Target: WXG100 family type VII secretion target, from unclassified Phycicoccus

Target sequence: MTARTQGMDTDEARQYARGMDSHAQGVSQMFGTLVSRVQGLGWEGSDYKSFRADMETCAPQVHAATASIEENAHVMRRQADAQDAASA

Starting minibinder sequence: SLSAAARQKIRQGLLAALFSLLPGRRIEVEVPESEFEDAENLSPEERLERVAKYLRIFARLYDPGEPPKVRIDPDAGTVETDLNGNTVVVVIRN

Computed backbone of the complex, before any changes:
Amino acid sequence: MTARTQGMDTDEARQYARGMDSHAQGVSQMFGTLVSRVQGLGWEGSDYKSFRADMETCAPQVHAATASIEENAHVMRRQADAQDAASA
Amino acid sequence: SLSAAARQKIRQGLLAALFSLLPGRRIEVEVPESEFEDAENLSPEERLERVAKYLRIFARLYDPGEPPKVRIDPDAGTVETDLNGNTVVVVIRN
């Protein structure tokens, strides 16, 4: 049962935040695997070279996105903590 | 060949699907015909195949054991692939 009139259900919020962290970590690992695979292959042709360059170029964007998801999860936990403190 | 701009648009759709916390989305990526480097020398079908080739490279790297299928719909002018429970739809437009 959610406590939506005073804010979010804090147990649900913490569970969602945990899922966000797990997802961000999974995406980061998958992206690292993709980059490793593309760098380890001696693929030829302009399409493969373009794809490799694309993957290497977007790494900062992927890292910024995972960091943003993790920061949002931290904010959500802090709000849940604040809500629980207010209700104690 | 796809231009850098076209590839960036497709990458943004793939990343959006990858980072989505919810399944069931259709993420539409519009690629103008002008973003094919030799557009005047390509049929509509050849343009779709260029997009499909780019997506198949991603699909093979994403899951080499069971790559996501890449589906061309010539009548709709789209190329689709499923990723993280979502669908990325690349639409080629005039």

All structures and binding outcomes here are computed predictions, and none has been measured.

## Design 1

If R11L/L61A is made in the starting binder, would you expect stronger or weaker binding?

Prediction: Stronger. In binder helix 1, L11 gives up the arginine's salt bridge to target D54 but lies against D54, M55 and C58. In helix 2, A61 loses packing against target R37, V38 and W43, keeping F51 and a backbone hydrogen bond to R37. The nonpolar contacts of L11 may outweigh that loss. This design becomes the template, the base for further substitutions.

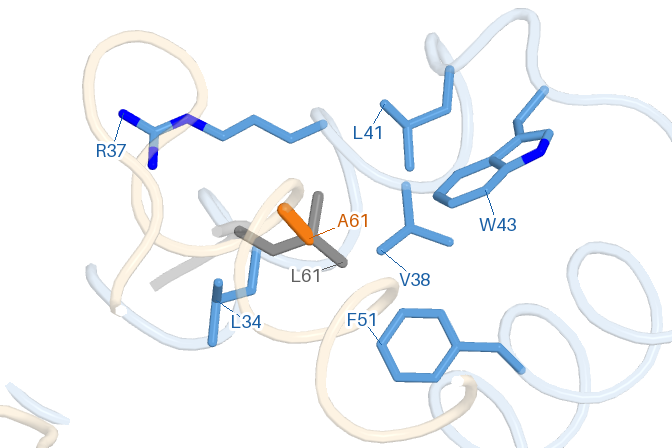
L61A beside target L34, R37, V38, L41, W43 and F51, with the old side chain gray, the new one orange and target residues blue. The close-ups each come from a single predicted structure, whose polar contacts are dashed; the description keeps to bonds found in a majority of the models.

## Design 2

Does L21V/Y54W weaken the template's predicted binding?

Prediction: Yes, it does. Binder loop residue 21 still touches target H23. In helix 2, W54 stays against target F51 but lacks the tyrosine's hydrogen bond to target D54, a plausible cost. Binder F19 also loses target M30 and F31. The template stays.

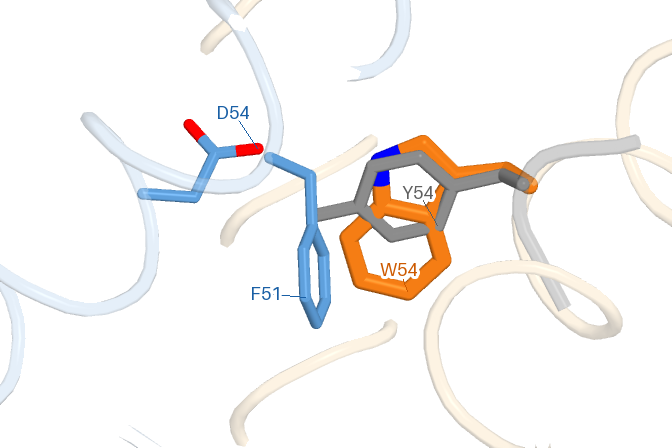
Y54W with target F51 and D54.

## Design 3

Is L15M/Y54S an upgrade over the template?

Prediction: No, it's a large downgrade. In binder helix 1, M15 keeps target F31 but loses C58. Binder S54 has neither the tyrosine's contact with target F51 nor its hydrogen bond to D54, probably because serine is too short. Neither substitution is kept.

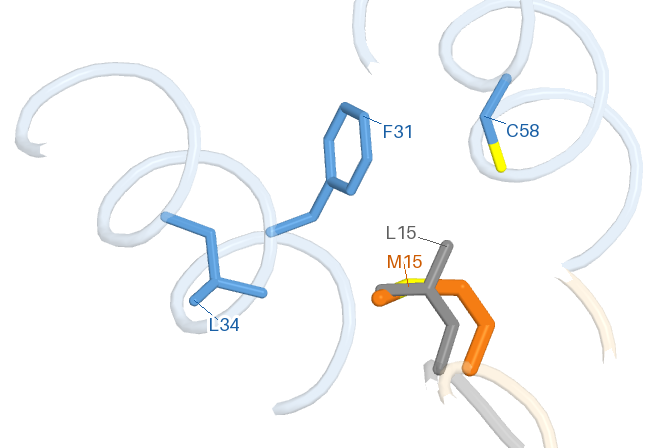
L15M near target F31, L34 and C58.

## Design 4

With I57K/P64D, would you expect a stronger or weaker binder?

Prediction: Neither; comparable to before. In binder helix 2, K57 still lies against target D47 and F51, trades W43 for Y48, and adds a salt bridge to D47 and a hydrogen bond to its backbone. Binder loop residue D64 loses the proline's contact with target R37. Gains and losses may cancel, and the template is unchanged.

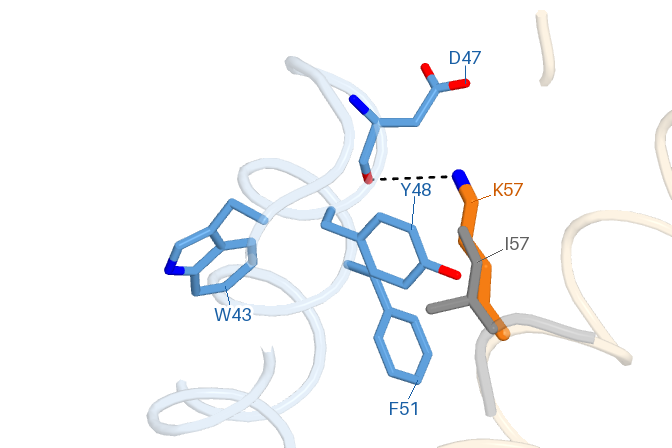
I57K among target W43, D47, Y48 and F51.

## Design 5

Does F19S/F58I weaken modelled binding?

Prediction: Yes, it does. At the end of binder helix 1, S19 retains target V27 and the backbone hydrogen bond to H23, but loses M30, F31 and V62. A small polar side chain likely covers this hydrophobic patch poorly. In helix 2, I58 touches target F51 as the phenylalanine does. The pair is dropped.

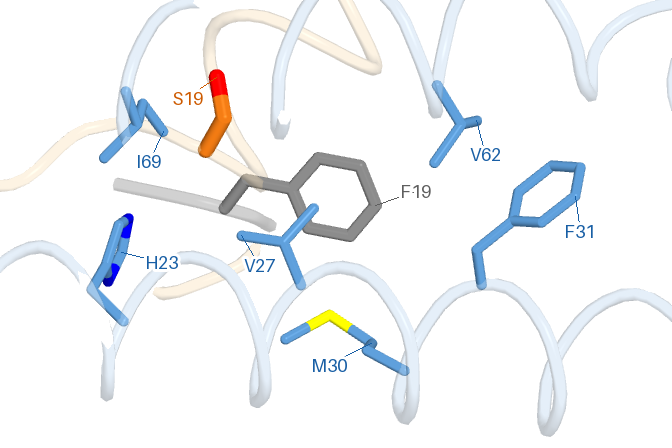
F19S facing target H23, V27, M30, F31, V62 and I69.

## Design 6

Is R7K/A61Q an upgrade on the template?

Prediction: No, it's a steep downgrade. In binder helix 1, K7 hydrogen-bonds to target S50 and loses the arginine's salt bridge to D54, so keeping the charge does not preserve the interaction. Binder Q61 adds contact with target V38, but its amide may be ill suited to such nonpolar surroundings. The template stands.

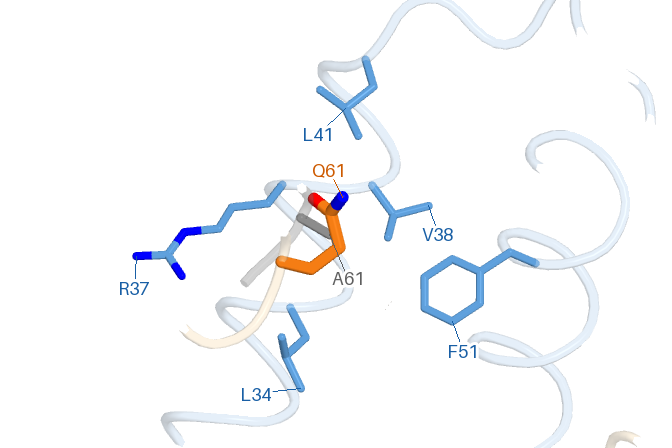
A61Q beside target L34, R37, V38, L41 and F51.

## Design 7

If L18E/Y54V is made, should the binder come out stronger or weaker?

Prediction: Weaker. In binder helix 1, E18 still meets target M30, but sets a charge against a nonpolar side chain. Binder V54 loses the tyrosine's hold on target F51 and D54. Either could hurt, and neither is carried forward.

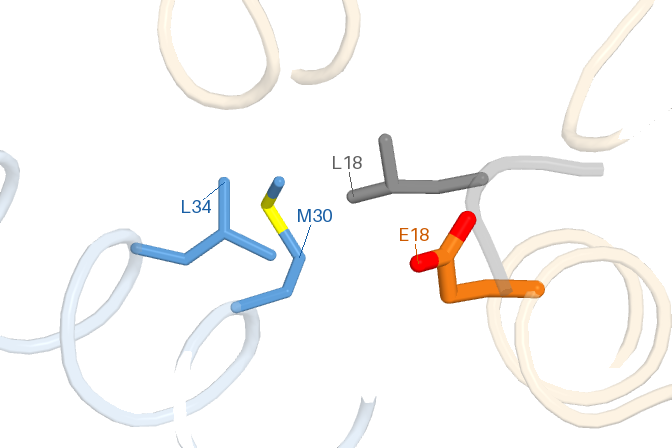
L18E with target M30 and L34.

## Design 8

Does F58E/P64I weaken predicted binding?

Prediction: Yes, greatly. In the template, binder F58 rests against target F51 and binder P64 against target R37. The variant cannot be placed reliably on the target, so it offers no contacts to interpret. Burying a carboxylate beside F51 is one possible penalty. The template is retained.

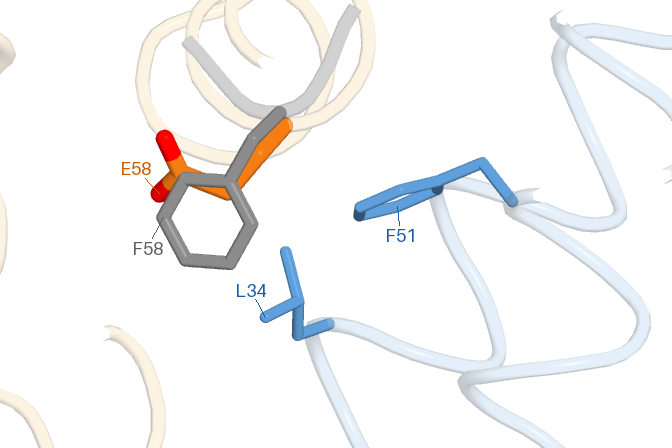
F58E near target L34 and F51.

## Design 9

Is L21S/A61F an upgrade over the template?

Prediction: Yes, it's an upgrade. Where the alanine's side chain reaches only target F51, binder F61 nestles among L34, R37, V38, L41, W43, F51 and M55, with the backbone hydrogen bond to R37 intact. Binder S21 only grazes target H23, so filling the largely hydrophobic pocket seems the likelier source of the gain, though it is not tested alone. Both substitutions enter the template.

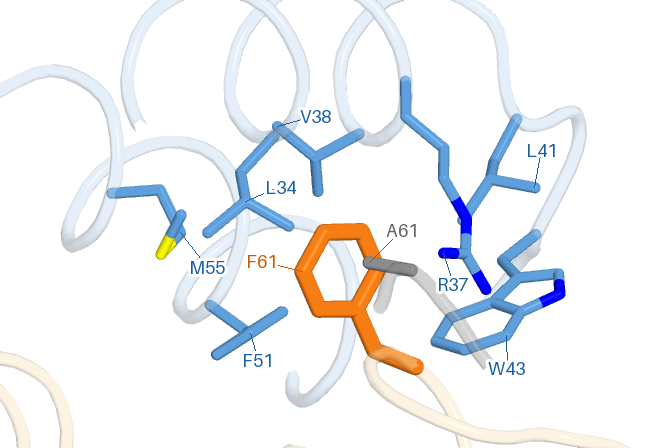
A61F among target L34, R37, V38, L41, W43, F51 and M55.

## Design 10

Would you expect K53H/P64K to give a stronger or weaker binder?

Prediction: Weaker. In binder helix 2, H53 replaces the salt bridge to target D47 with a hydrogen bond and packing, and a mostly neutral histidine may be a poorer partner for the acid. Binder K64 finds no lasting contact, whereas the proline brushes target R37. Binder F61 also loses target L34 and M55. The template stays.

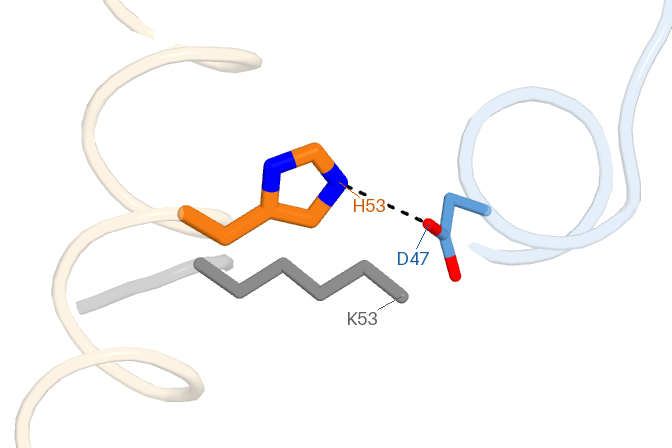
K53H next to target D47.

## Design 11

Does L18E/Y62A weaken computed binding?

Prediction: Yes, it does. Binder E18 this time loses target M30. In helix 2, A62 only skims target L34 and R37, without the backbone hydrogen bond that Y62 makes to R37. Neighbouring F61 loses target L34 and M55, suggesting a looser fit in the pocket. Both substitutions are set aside.

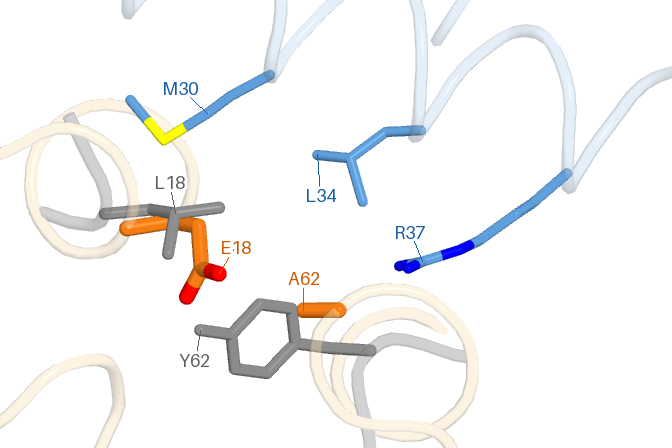
Y62A and L18E with target M30, L34 and R37.

## Design 12

Is Q8L/I57S an upgrade on the template?

Prediction: No, it's a major downgrade. In binder helix 1, L8 touches target D54 and T57 but cannot make the glutamine's hydrogen bond to the D54 backbone. Binder S57 loses the isoleucine's packing against target D47, Y48 and F51. Since lysine is tolerated here in design 4, side-chain reach may be what serine lacks. The template is unchanged.

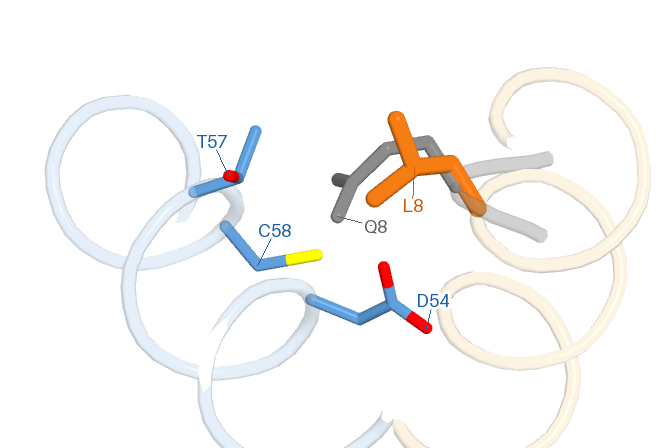
Q8L beside target D54, T57 and C58.

## Design 13

With L15E/Y54V, is the expected binding stronger or weaker?

Prediction: Much weaker. No dependable binding arrangement emerges, so only the old contacts offer clues. Binder L15 lies against target F31 and C58, a surface unlikely to welcome a charge, and valine presumably forfeits the tyrosine's contacts with target F51 and D54 again. Neither is kept.

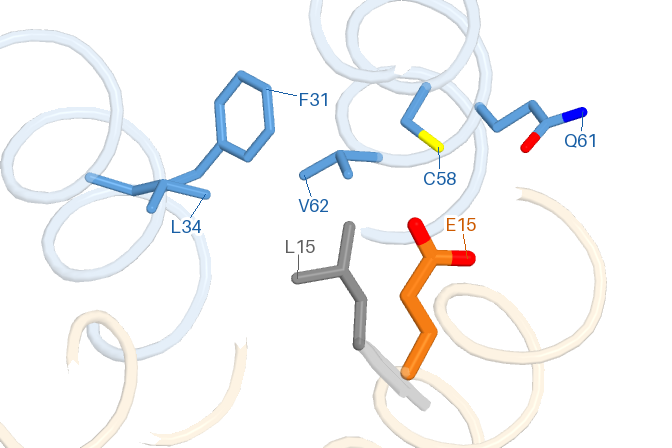
L15E near target F31, L34, C58, Q61 and V62.

## Design 14

Does R60H/F61H weaken predicted binding?

Prediction: Yes, sharply. In binder helix 2, H60 loses the arginine's hydrogen bond to target Y48. Binder H61 touches target V38, Y48 and F51 but no longer L34, L41, W43 or M55, and the binder shifts position. A smaller, polar ring probably suits this pocket less well, although the two effects cannot be separated. The template stands.

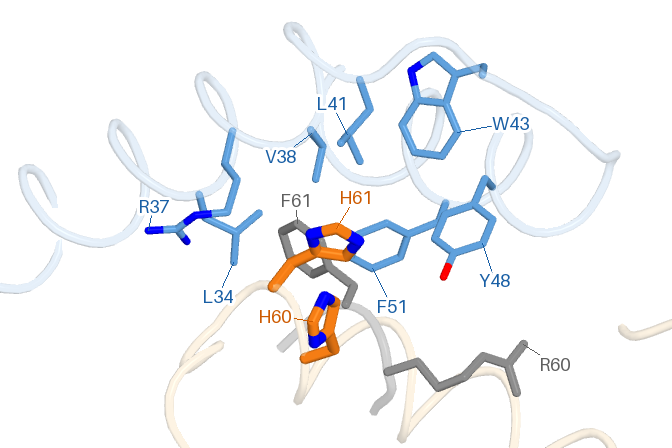
F61H and R60H among target L34, R37, V38, L41, W43, Y48 and F51.

## Design 15

Is Q8S/F19H an upgrade over the template?

Prediction: No, it's a downgrade. Binder S8 loses target T57 and the hydrogen bond to the D54 backbone, and merely brushes target Q61. Binder H19 keeps target H23, V27 and M30 but loses F31 and L34, consistent with a preference for nonpolar residues here. The pair is dropped.

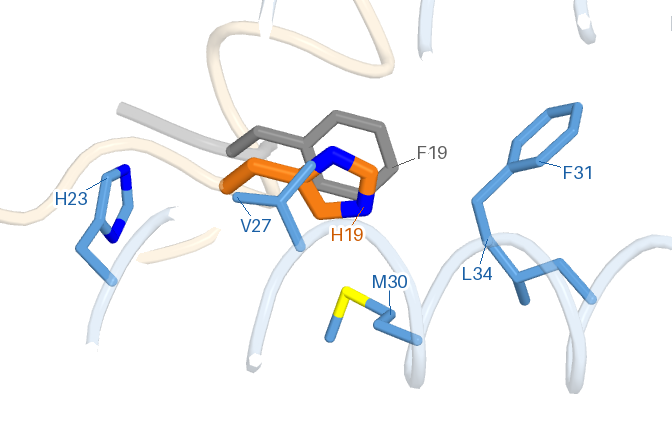
F19H facing target H23, V27, M30, F31 and L34.

## Design 16

If F19L/S21L is made, would you expect a stronger or weaker binder?

Prediction: Stronger. Binder L19 keeps target H23 and V27, exchanging M30, F31 and L34 for A65. Binder L21 settles against target M20 and H23, where serine makes little contact, and the backbones of binder L18 and S20 gain hydrogen bonds to H23. A closer fit around H23 may explain the gain. Both substitutions are kept.

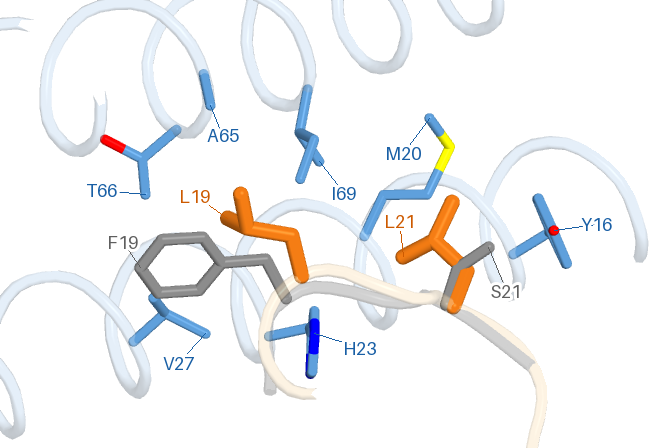
F19L and S21L, with the old binder laid onto the new pose, near target Y16, M20, H23, V27, A65, T66 and I69.

## What the predictions favor

Design 16 is the best overall. It differs from the start by R11L/F19L/L61F, is predicted to bind far better, and has a confidently modelled interface.

Final sequence: SLSAAARQKILQGLLAALLSLLPGRRIEVEVPESEFEDAENLSPEERLERVAKYLRIFARFYDPGEPPKVRIDPDAGTVETDLNGNTVVVVIRN

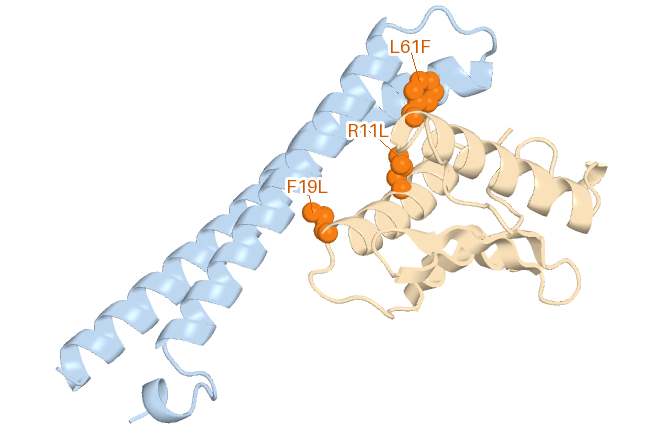
The whole final complex, with the target pale blue, the binder pale orange and side chains that differ from the start as orange spheres.

Because substitutions come in pairs, preferences at single positions are inferences. In binder helix 2, the predictions favor a large nonpolar ring, F61, in the pocket lined by target L34, V38, L41, W43 and F51. Binder Y54, I57 and F58 cover target F51, with Y54 also hydrogen-bonding to target D54. Along helix 1 and the following loop, they favor leucines at 11, 15, 18, 19 and 21, with backbone hydrogen bonds to target H23. Around this core, binder R7 and K53 form salt bridges to target D54 and D47 respectively, and binder R60 hydrogen-bonds to target Y48.

The predictions argue against replacing binder Y54, shrinking I57 to serine, placing glutamate at 15, 18 or 58, putting polar side chains at 19 or 61, and giving up the salt bridges at 7 and 53.